# Designing an antibody Fv against a DUF1797 family protein

The target is a DUF1797 family protein from Limosilactobacillus.

Target sequence: MKESELLVIIRRLIAMQNNDSRDRQKRTFKKFGIPLCDVTYIHSREEFIFVRYRPYERFRFDDIDLVAIEVFNCLYDLENTF

Starting Fv, numbered sequentially along each chain: VH: QVQLQESGPGLVKPSETLSLTCTVSGFSNTNAGWHWVRQAPGKGLEWLGVIVHKEKTYYNTPFTSRLTISVDTSKNQFSLKLSSVTAADTAVYYCARTSSLALAHWGQGTLVTVSS VL: EIVLTQSPDFQSVTPKEKVTITCRASQSENVIFHWYQQKPDQSPKLLIKHASELDSGIPSRFSGSGSGTDFTLTINSLEAEDAATYYCQQFNVNSSTFGQGTKLEIK

Co-folded model of the target and the binder:
């Protein structure tokens, strides 16, 4: 069974929120072995930090859906990434 | 908590531009996915498009040449413009916001009639 | 474009019956499925997200299942208030479509 890529992304972000072993949880997202962005969740602030590598952009979000959409676009909008 | 309200003219003449505004109230980040959906009388739901991050738009294929969705973050509003309307564009128009990647928040809908 | 085909288009049902509505997608890749209920003169209401997850406040008599191209909404013991039109929706960040709707009426 193949799940939607967007659903996989949001489940990974939810897992970061649920892992309170450290204040900061970080995940790097890759496509074809190439790192494209990372997301850090900060438990003490209840915020996500999204970093796109190409072009370089950094945003703070408190809305998990927004982060999920941004990660998805980063992985599947290769024209803007390369 | 999040409340959406559509506003705009209820009557539009054929060949003109239908223009609607969705006002967002309650605690909300306007930097989100904002959708327009319509429903012709007695018909099903038709997704029109979405604006994400106040600048990236995706439109349903039949509407790509006629539809513009935009956002005004200073007013907590987003808008729809549909050009060159015909009677086939008569519908109730809804604005909606995603939550958990589903359309969990809907406005009340506003009927727009295209008629001479 | 992903086309969603619901079955049936219409069903007249008796209270306390089990009702099954199906939704078939023309493609299976990168879709997330949701179900909505719409009563006359009301906005759609989210029932089930992610194919099988009940939204907050939705009665447990509603359930969803399916994967790939075939999805099912089930009402295990129909109540009179469940008379409505039901829509499936596929969603990803760059497109969405709805099924044509299934209208349920109470006998």
């Amino acid at each position: 069974m193949k799940e939607s890529e967007l659903l996989v992304i949001i489940r990974r972000l939810i897992a970061m929120q649920n892992n309170d072993s450290r204040d900061r949880q970080k995940r790097t997202f890759k496509k074809f072995g190439i790192p494209l962005c990372d997301v850090t969740y900060i438990h003490s602030r209840e915020e996500f930090i999204f970093v796109r590598y190409r072009p370089y952009e950094r945003f703070r979000f408190d809305d998990i859906d927004l982060v999920a959409i941004e990660v998805f676009n980063c992985l599947y909008d290769l024209e803007n990434t390369f | 908590q999040v409340q959406l309200q559509e506003s705009g003219p209820g009557l539009v003449k054929p060949s003109e531009t239908l223009s609607l505004t969705c006002t967002v109230s309650g605690f909300s980040n306007t930097n989100a996915g904002w959708h327009w959906v319509r429903q012709a009388p007695g018909k099903g739901l038709e997704w029109l498009g979405v604006i994400v991050h106040k600048e990236k738009t995706y439109y349903n294929t039949p509407f790509t040449s006629r539809l513009t969705i935009s956002v005004d973050t200073s007013k907590n509003q987003f808008s729809l413009k549909l050009s060159s309307v015909t009677a086939a564009d008569t519908a109730v128009y809804y604005c909606a916001r995603t939550s958990s990647l589903a359309l969990a928040h809907w406005g009340q809908g506003t009927l727009v009639t295209v008629s001479s | 474009e992903i086309v969603l085909t619901q079955s049936p288009d219409f069903q007249s049902v008796t209270p306390k019956e089990k009702v099954t509505i199906t939704c078939r997608a023309s493609q299976s890749e990168n879709v997330i499925f949701h179900w909505y209920q719409q009563k006359p003169d009301q906005s759609p209401k989210l029932l089930i997200k992610h194919a099988s997850e009940l939204d907050s406040g939705i009665p447990s008599r509603f359930s969803g299942s399916g994967s790939g191209t075939d999805f099912t909404l089930t009402i295990n013991s129909l109540e009179a208030e469940d008379a409505a039109t039901y829509y499936c929706q596929q969603f990803n960040v760059n497109s969405s479509t709805f099924g044509q709707g299934t209208k349920l009426e109470i006998k």

All structures here are predictions, and every verdict on binding is computed from them rather than measured.

## CDR-H2 and CDR-L1

Problem: What happens when VH V52Y in CDR-H2 is combined with VL I32L in CDR-L1?

Solution: This step is computed to be favorable, and both swaps enter the incumbent, the best design so far. VH V52 only grazes target I69, whereas the larger tyrosine packs against I69 and F82. VL L32 covers target L6 and L7 as isoleucine does, and VH T98 gains a hydrogen bond to target D65. The ring's reach plausibly helps, though neither swap is tested alone.

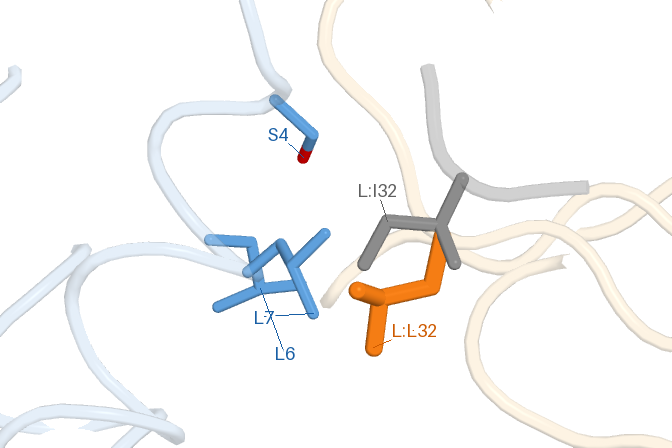
VL I32L beside target S4, L6 and L7, with the old side chain gray, the new one orange and target residues blue. Here and below, any dashes link polar atoms that lie close in one sampled model; the text follows the consensus of the predictions, so the two can differ.

## CDR-L1 and CDR-L3 near target F72

Problem: How does the incumbent respond to VL N30L and VL N92P?

Solution: The pair is computed to be strongly unfavorable. Both asparagines only skim the target. VL L30 settles against target E5, F72 and Y76, while VL P92 makes no lasting contact. Proline may constrain CDR-L3 awkwardly, but the contacts alone do not explain so large a drop.

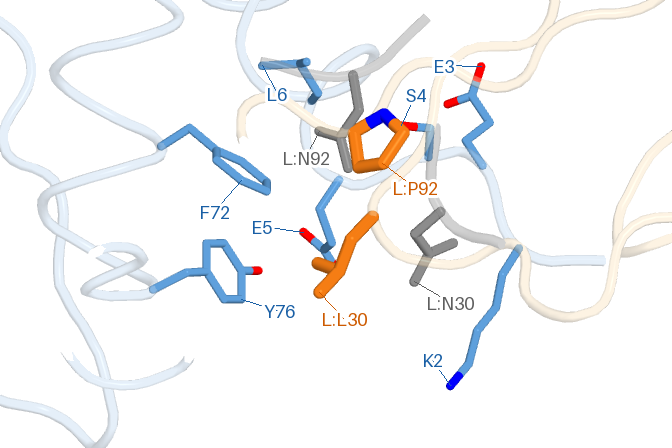
VL N30L and N92P near target S4, E5, L6, F72 and Y76.

Problem: What about two aromatic swaps, VL V31Y and VL N92F?

Solution: Together they are computed to be unfavorable. VL F92 packs against target F72, which the asparagine merely brushes, but VL Y31 loses valine's backbone hydrogen bond to target S4. That bond may matter more here than the added packing.

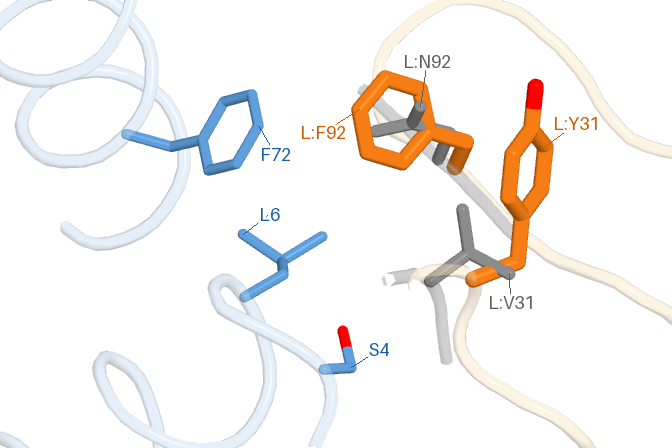
VL V31Y and N92F with target S4, L6 and F72.

## Along the target helix from L66 to F72

Problem: Where do VH Y52S and, in CDR-L3, VL F91A lead?

Solution: The computed result is strongly unfavorable. VH Y52's packing on target I69 and F82 disappears, as does VL F91's light touch on target L6. The Fv shifts, bringing VH T30 onto target E47, R60 and F61 while breaking the VH R97 salt bridge to target D63 and the VH T98 hydrogen bond to target D65. One or both rings may help seat the antibody.

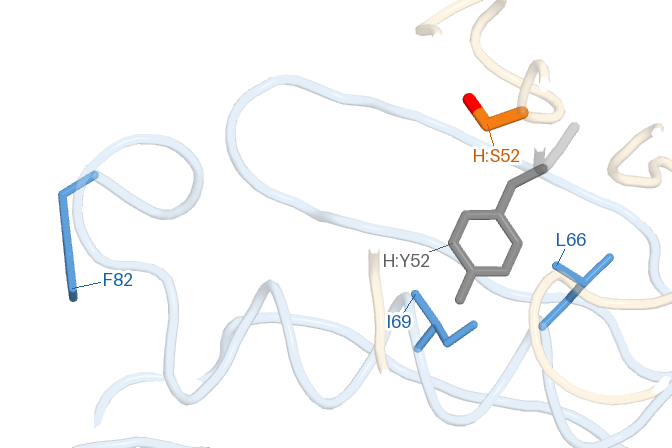
VH Y52S with target L66, I69 and F82.

Problem: Suppose VH H53S, VH Y58M and VL N30H arrive together. What follows?

Solution: The trio is computed to be unfavorable. VH H53 lies against target F61, L66 and E70 and hydrogen-bonds to E70, whereas the short serine scarcely reaches L66. That loss may outweigh the new packing of VL H30 on target E5, F72 and Y76. Neither residue at VH 58 engages the target steadily.

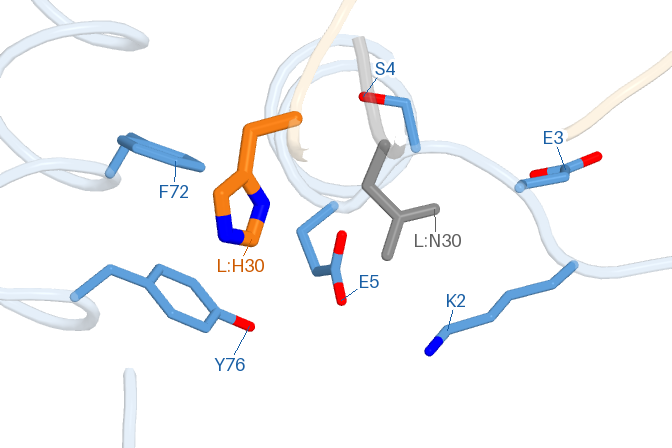
VL N30H near target E5, F72 and Y76.

Problem: How does VL N92F fare alongside VL V93A?

Solution: This pairing is computed to be strongly unfavorable. VL F92 again meets target F72, but VL A93 keeps only I69 of valine's three target partners, L6, I69 and F72. VH H53 also loses target L66. Valine's branched side chain seems useful for bridging the two target helices.

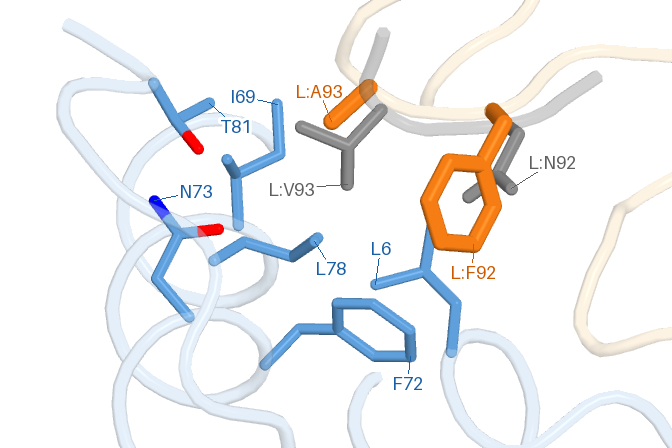
VL N92F and V93A with target L6, I69 and F72.

Problem: What is the effect of VH G33V in CDR-H1, VH K56R in CDR-H2 and VL E29G in CDR-L1?

Solution: The effect is computed to be favorable, and the incumbent takes all three. VH V33 packs against target D65 and L66, where glycine has no side chain to offer. VH 56 trades packing on target F82 for a salt bridge to E70. VL 29 has no steady contact either way, and VL V31 loses its bond to target S4. Filling space and pairing charges are both plausible contributors.

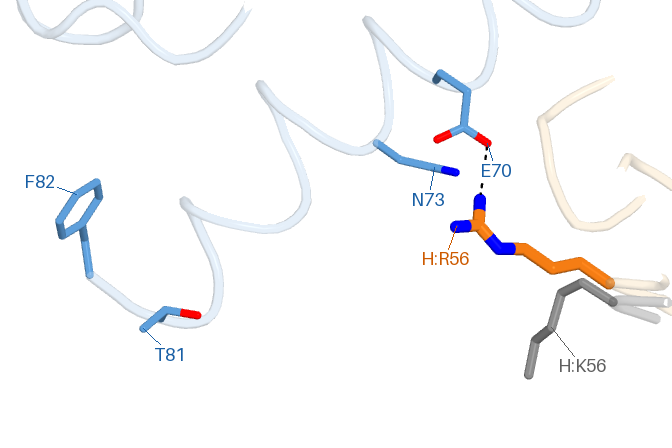
VH K56R among target E70, N73, T81 and F82.

## CDR-H3 and CDR-L3

Problem: What comes of VH S100Y in CDR-H3 with VL N92S?

Solution: The step is computed to be favorable, and both swaps are carried forward. VH Y100 keeps serine's backbone hydrogen bond to target D65 and adds packing on I14 and I64. VL 92 stays marginal, brushing target L6 instead of F72. Elsewhere, VH V33 reaches target I69 and VL V31 regains its bond to target S4. Covering two isoleucines with a ring is a likely, though unisolated, benefit.

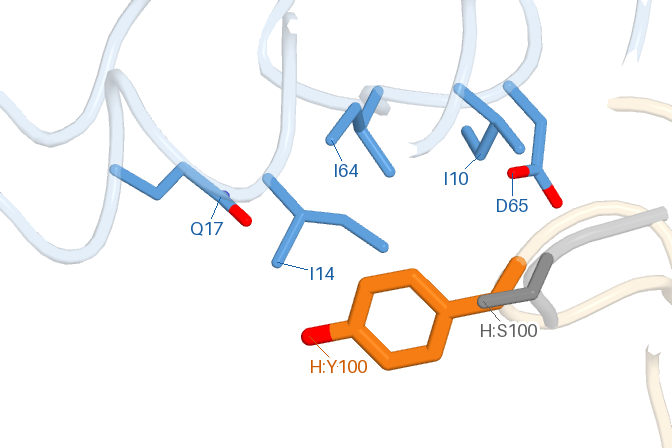
VH S100Y with target I10, I14, Q17, I64 and D65.

## Polar contacts and the target's first helix

Problem: Which way do VH N29I in CDR-H1 and VH H53N move the design?

Solution: They are computed to be roughly neutral, so the incumbent stays. VH I29 gives up a hydrogen bond to target D62. VH N53 sheds histidine's packing but, unlike the earlier serine, still bonds to target E70. This suggests that the polar link is that position's more important job.

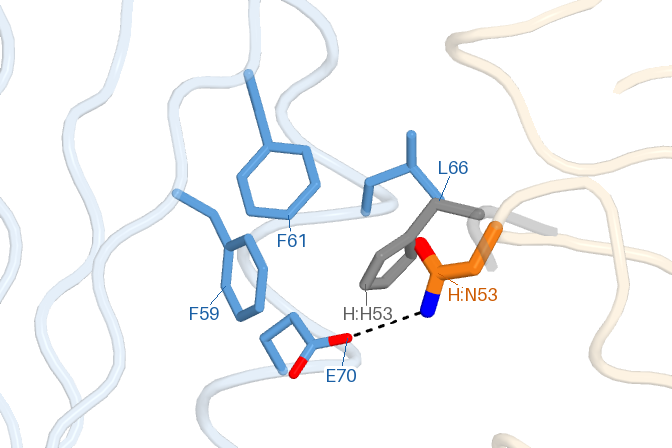
VH H53N beside target F59, F61, L66 and E70.

Problem: And VL V31A with a charge reversal in CDR-L2, VL E53K?

Solution: The computed outcome is essentially unchanged, and neither swap is kept. VL A31 preserves the bond to target S4, which runs through the backbone. VL K53 loses glutamate's salt bridge to target R11, so that bridge appears dispensable.

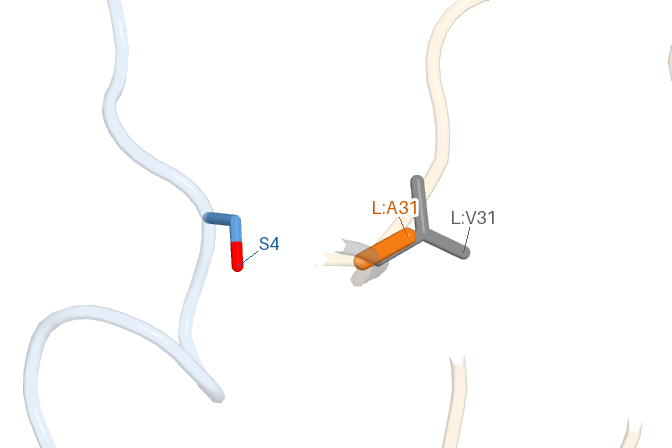
VL V31A next to target S4.

Problem: What do VL L32Y and VL E53W do along this helix?

Solution: They are computed to be unfavorable. VL 32 moves from target L6 and L7 to S4 and L6, while VL W53 replaces the salt bridge with packing on target L7, R11 and I14. Across the interface, VH Y52 and H53 lose target L66, and VH V33 loses target I69. The added bulk may disturb how VH sits.

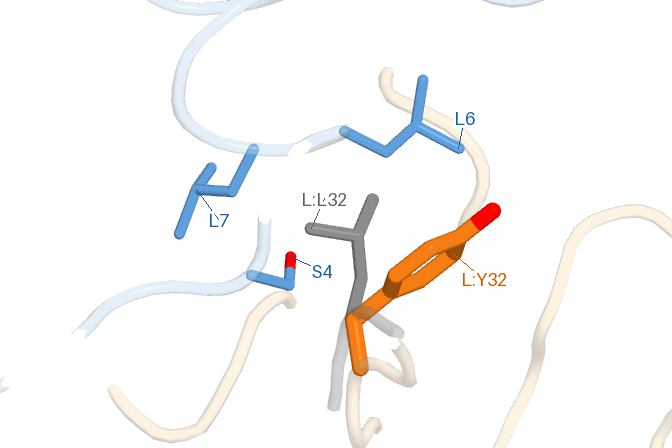
VL L32Y with target S4, L6 and L7.

## Around target D63, D65 and E70

Problem: How do VH N31S in CDR-H1 and VH Y100D compare with the incumbent?

Solution: The comparison is computed to be unfavorable. VH D100 keeps target I14 and the backbone bond to D65, but loses I64 and puts a negative charge near D65, probably inviting repulsion. At VH 31, several faint contacts shrink to a faint one with target L66.

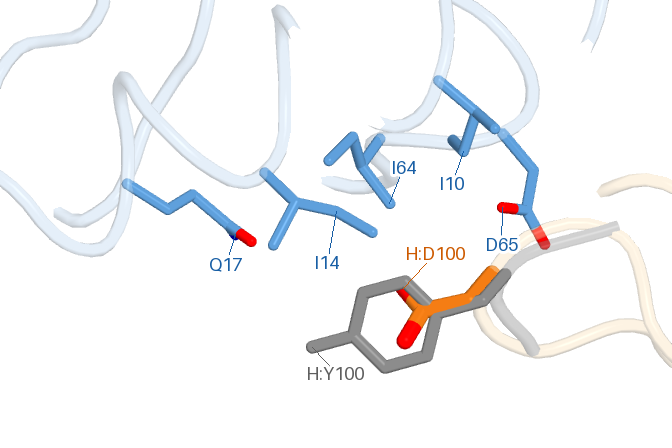
VH Y100D near target I14, I64 and D65.

Problem: What results from VH V33K, VH H53Y and VL S92F?

Solution: The set is computed to be about even, and the incumbent holds. VH K33 gives up target I69 but forms salt bridges with D63 and D65. VH Y53 reproduces histidine's contacts, and VL F92 adds target F72. Losses elsewhere may cancel these gains, including the VH K54 salt bridge to target E57 and the VH S99 backbone bond to target D65.

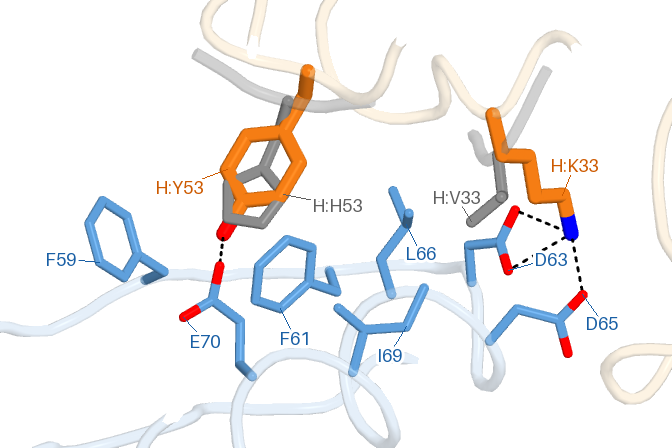
VH V33K and H53Y with target F61, D63, D65, L66, I69 and E70.

Problem: What if the swaps are VH V33L and VH H53K?

Solution: Little change is computed, and the incumbent remains. VH L33 covers target D65, L66 and I69 as valine does. VH K53 leaves target F61 and L66 but forms a salt bridge with E70, again consistent with the value of a polar partner there. VH K54 loses target E57 and F59.

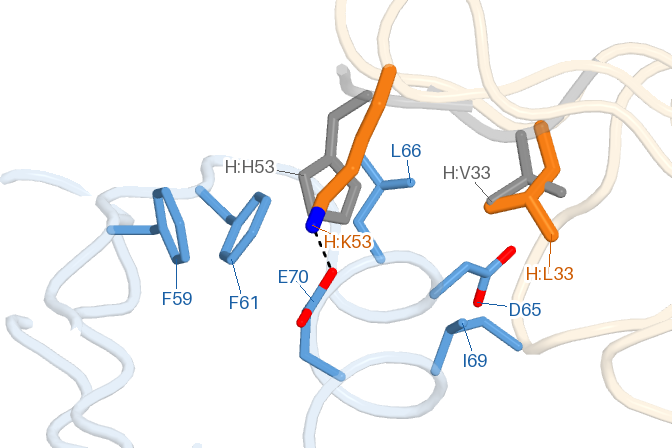
VH V33L and H53K with target F61, D65, L66, I69 and E70.

## The hydrophobic face across both target helices

Problem: How does the design take VH Y100A with VL V93I?

Solution: This step is computed to be unfavorable. VL I93 retains valine's contacts with target L6, I69 and F72. VH A100 holds the backbone bond to target D65 but reaches neither I14 nor I64, making the missing ring the likelier cause.

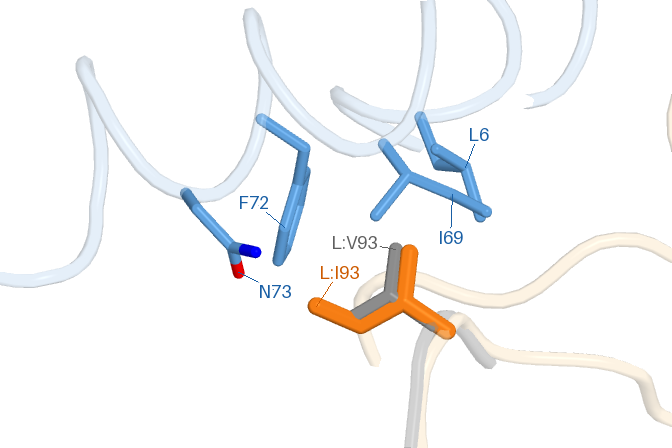
VL V93I among target L6, I69, F72 and N73.

Problem: What follows from the neighboring swaps VL V31T and VL L32V?

Solution: They are computed to be near neutral and are not adopted. VL T31 maintains the backbone bond to target S4, and VL V32 still rests on target L6 and L7. A smaller aliphatic side chain apparently suffices for these leucines.

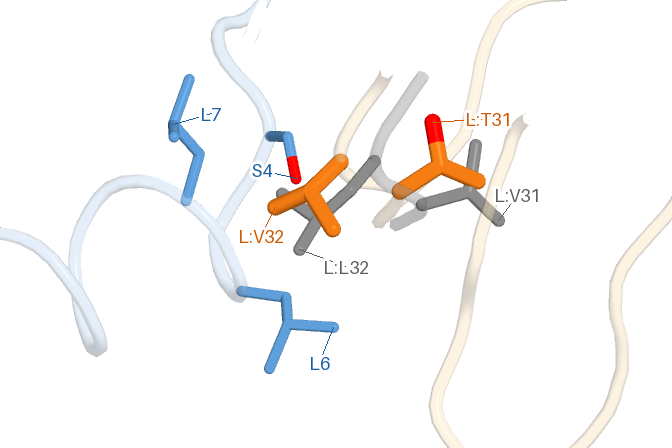
VL V31T and L32V beside target S4, L6 and L7.

Problem: Where does the design land with VH Y52N, VL L32Y and VL E53D?

Solution: The combination is computed to be strongly unfavorable, and the Fv docks differently. VH N52 meets target F82 in place of L66 and I69. VL Y32 keeps target L6 but leaves L7 and hydrogen-bonds to D65, while the shorter VL D53 loses target R11. With the whole arrangement altered, no single swap can be blamed.

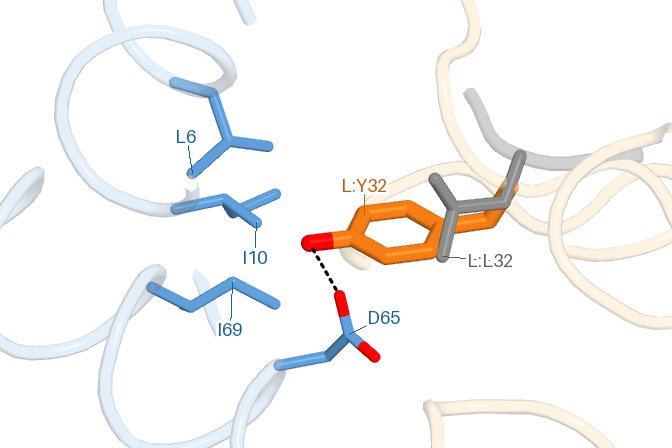
VL L32Y with target L6, I10, D65 and I69, the old binder superimposed on the new pose.

Problem: What do VH Y100L, VH L101F and VL V31T yield?

Solution: The outcome is computed to be unfavorable. VH F101 adds target A68 and I69 to leucine's contacts with L6, I10 and D65. However, VH L100 loses target I64, VL T31 loses the backbone bond to target S4, and VH H53 loses its hydrogen bond to target E70. Extra packing at one position does not seem to repay these scattered losses.

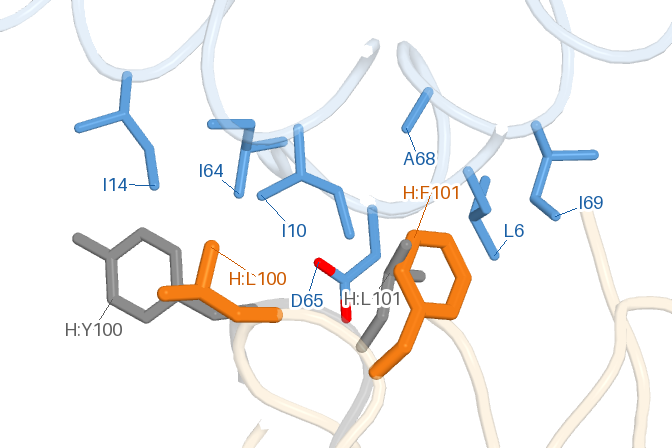
VH Y100L and L101F with target L6, I10, I14, I64, D65, A68 and I69.

## The whole interface

The best design is the incumbent formed at the step with VH S100Y and VL N92S. It also carries VH G33V, V52Y and K56R and VL E29G and I32L, and is computed to be far more favorable than the start, with a confidently predicted interface.

Final Fv: VH: QVQLQESGPGLVKPSETLSLTCTVSGFSNTNAVWHWVRQAPGKGLEWLGVIYHKERTYYNTPFTSRLTISVDTSKNQFSLKLSSVTAADTAVYYCARTSYLALAHWGQGTLVTVSS VL: EIVLTQSPDFQSVTPKEKVTITCRASQSGNVLFHWYQQKPDQSPKLLIKHASELDSGIPSRFSGSGSGTDFTLTINSLEAEDAATYYCQQFSVNSSTFGQGTKLEIK

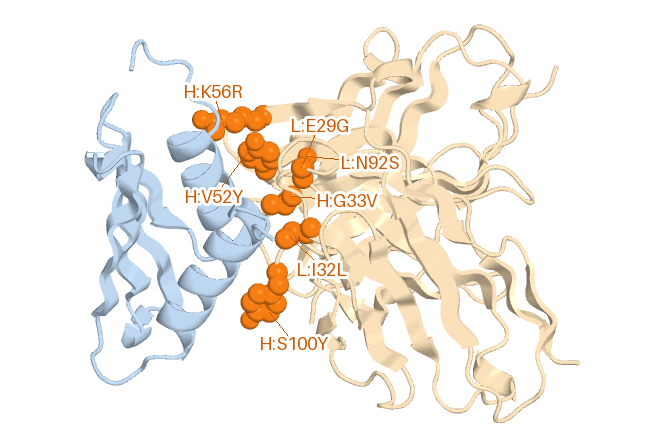
The final complex, with the target pale blue, the binder pale orange and side chains that differ from the start as orange spheres.

What does this target want from a binder? The predictions favor hydrophobic cover across its two helices: tyrosine at VH 100 for target I14 and I64, tyrosine at VH 52 for target L66 and I69, and aliphatic side chains at VH 101, VL 32 and VL 93 around target L6. VH 33 suits a side chain that reaches target D65 and L66, as valine, leucine and lysine all do.

They also favor partners for the target's acidic residues: CDR-H3 hydrogen bonds to target D65, VH R97 opposite target D63, and VH R56 plus a hydrogen-bonding or positive residue at VH 53 for target E70.

Since swaps come in groups, the cautions are inferences. The predictions argue against removing either tyrosine, placing an acid beside target D65, shrinking VH 53 to serine or VL 93 to alanine, and putting tyrosine at VL 31 or 32 or proline at VL 92.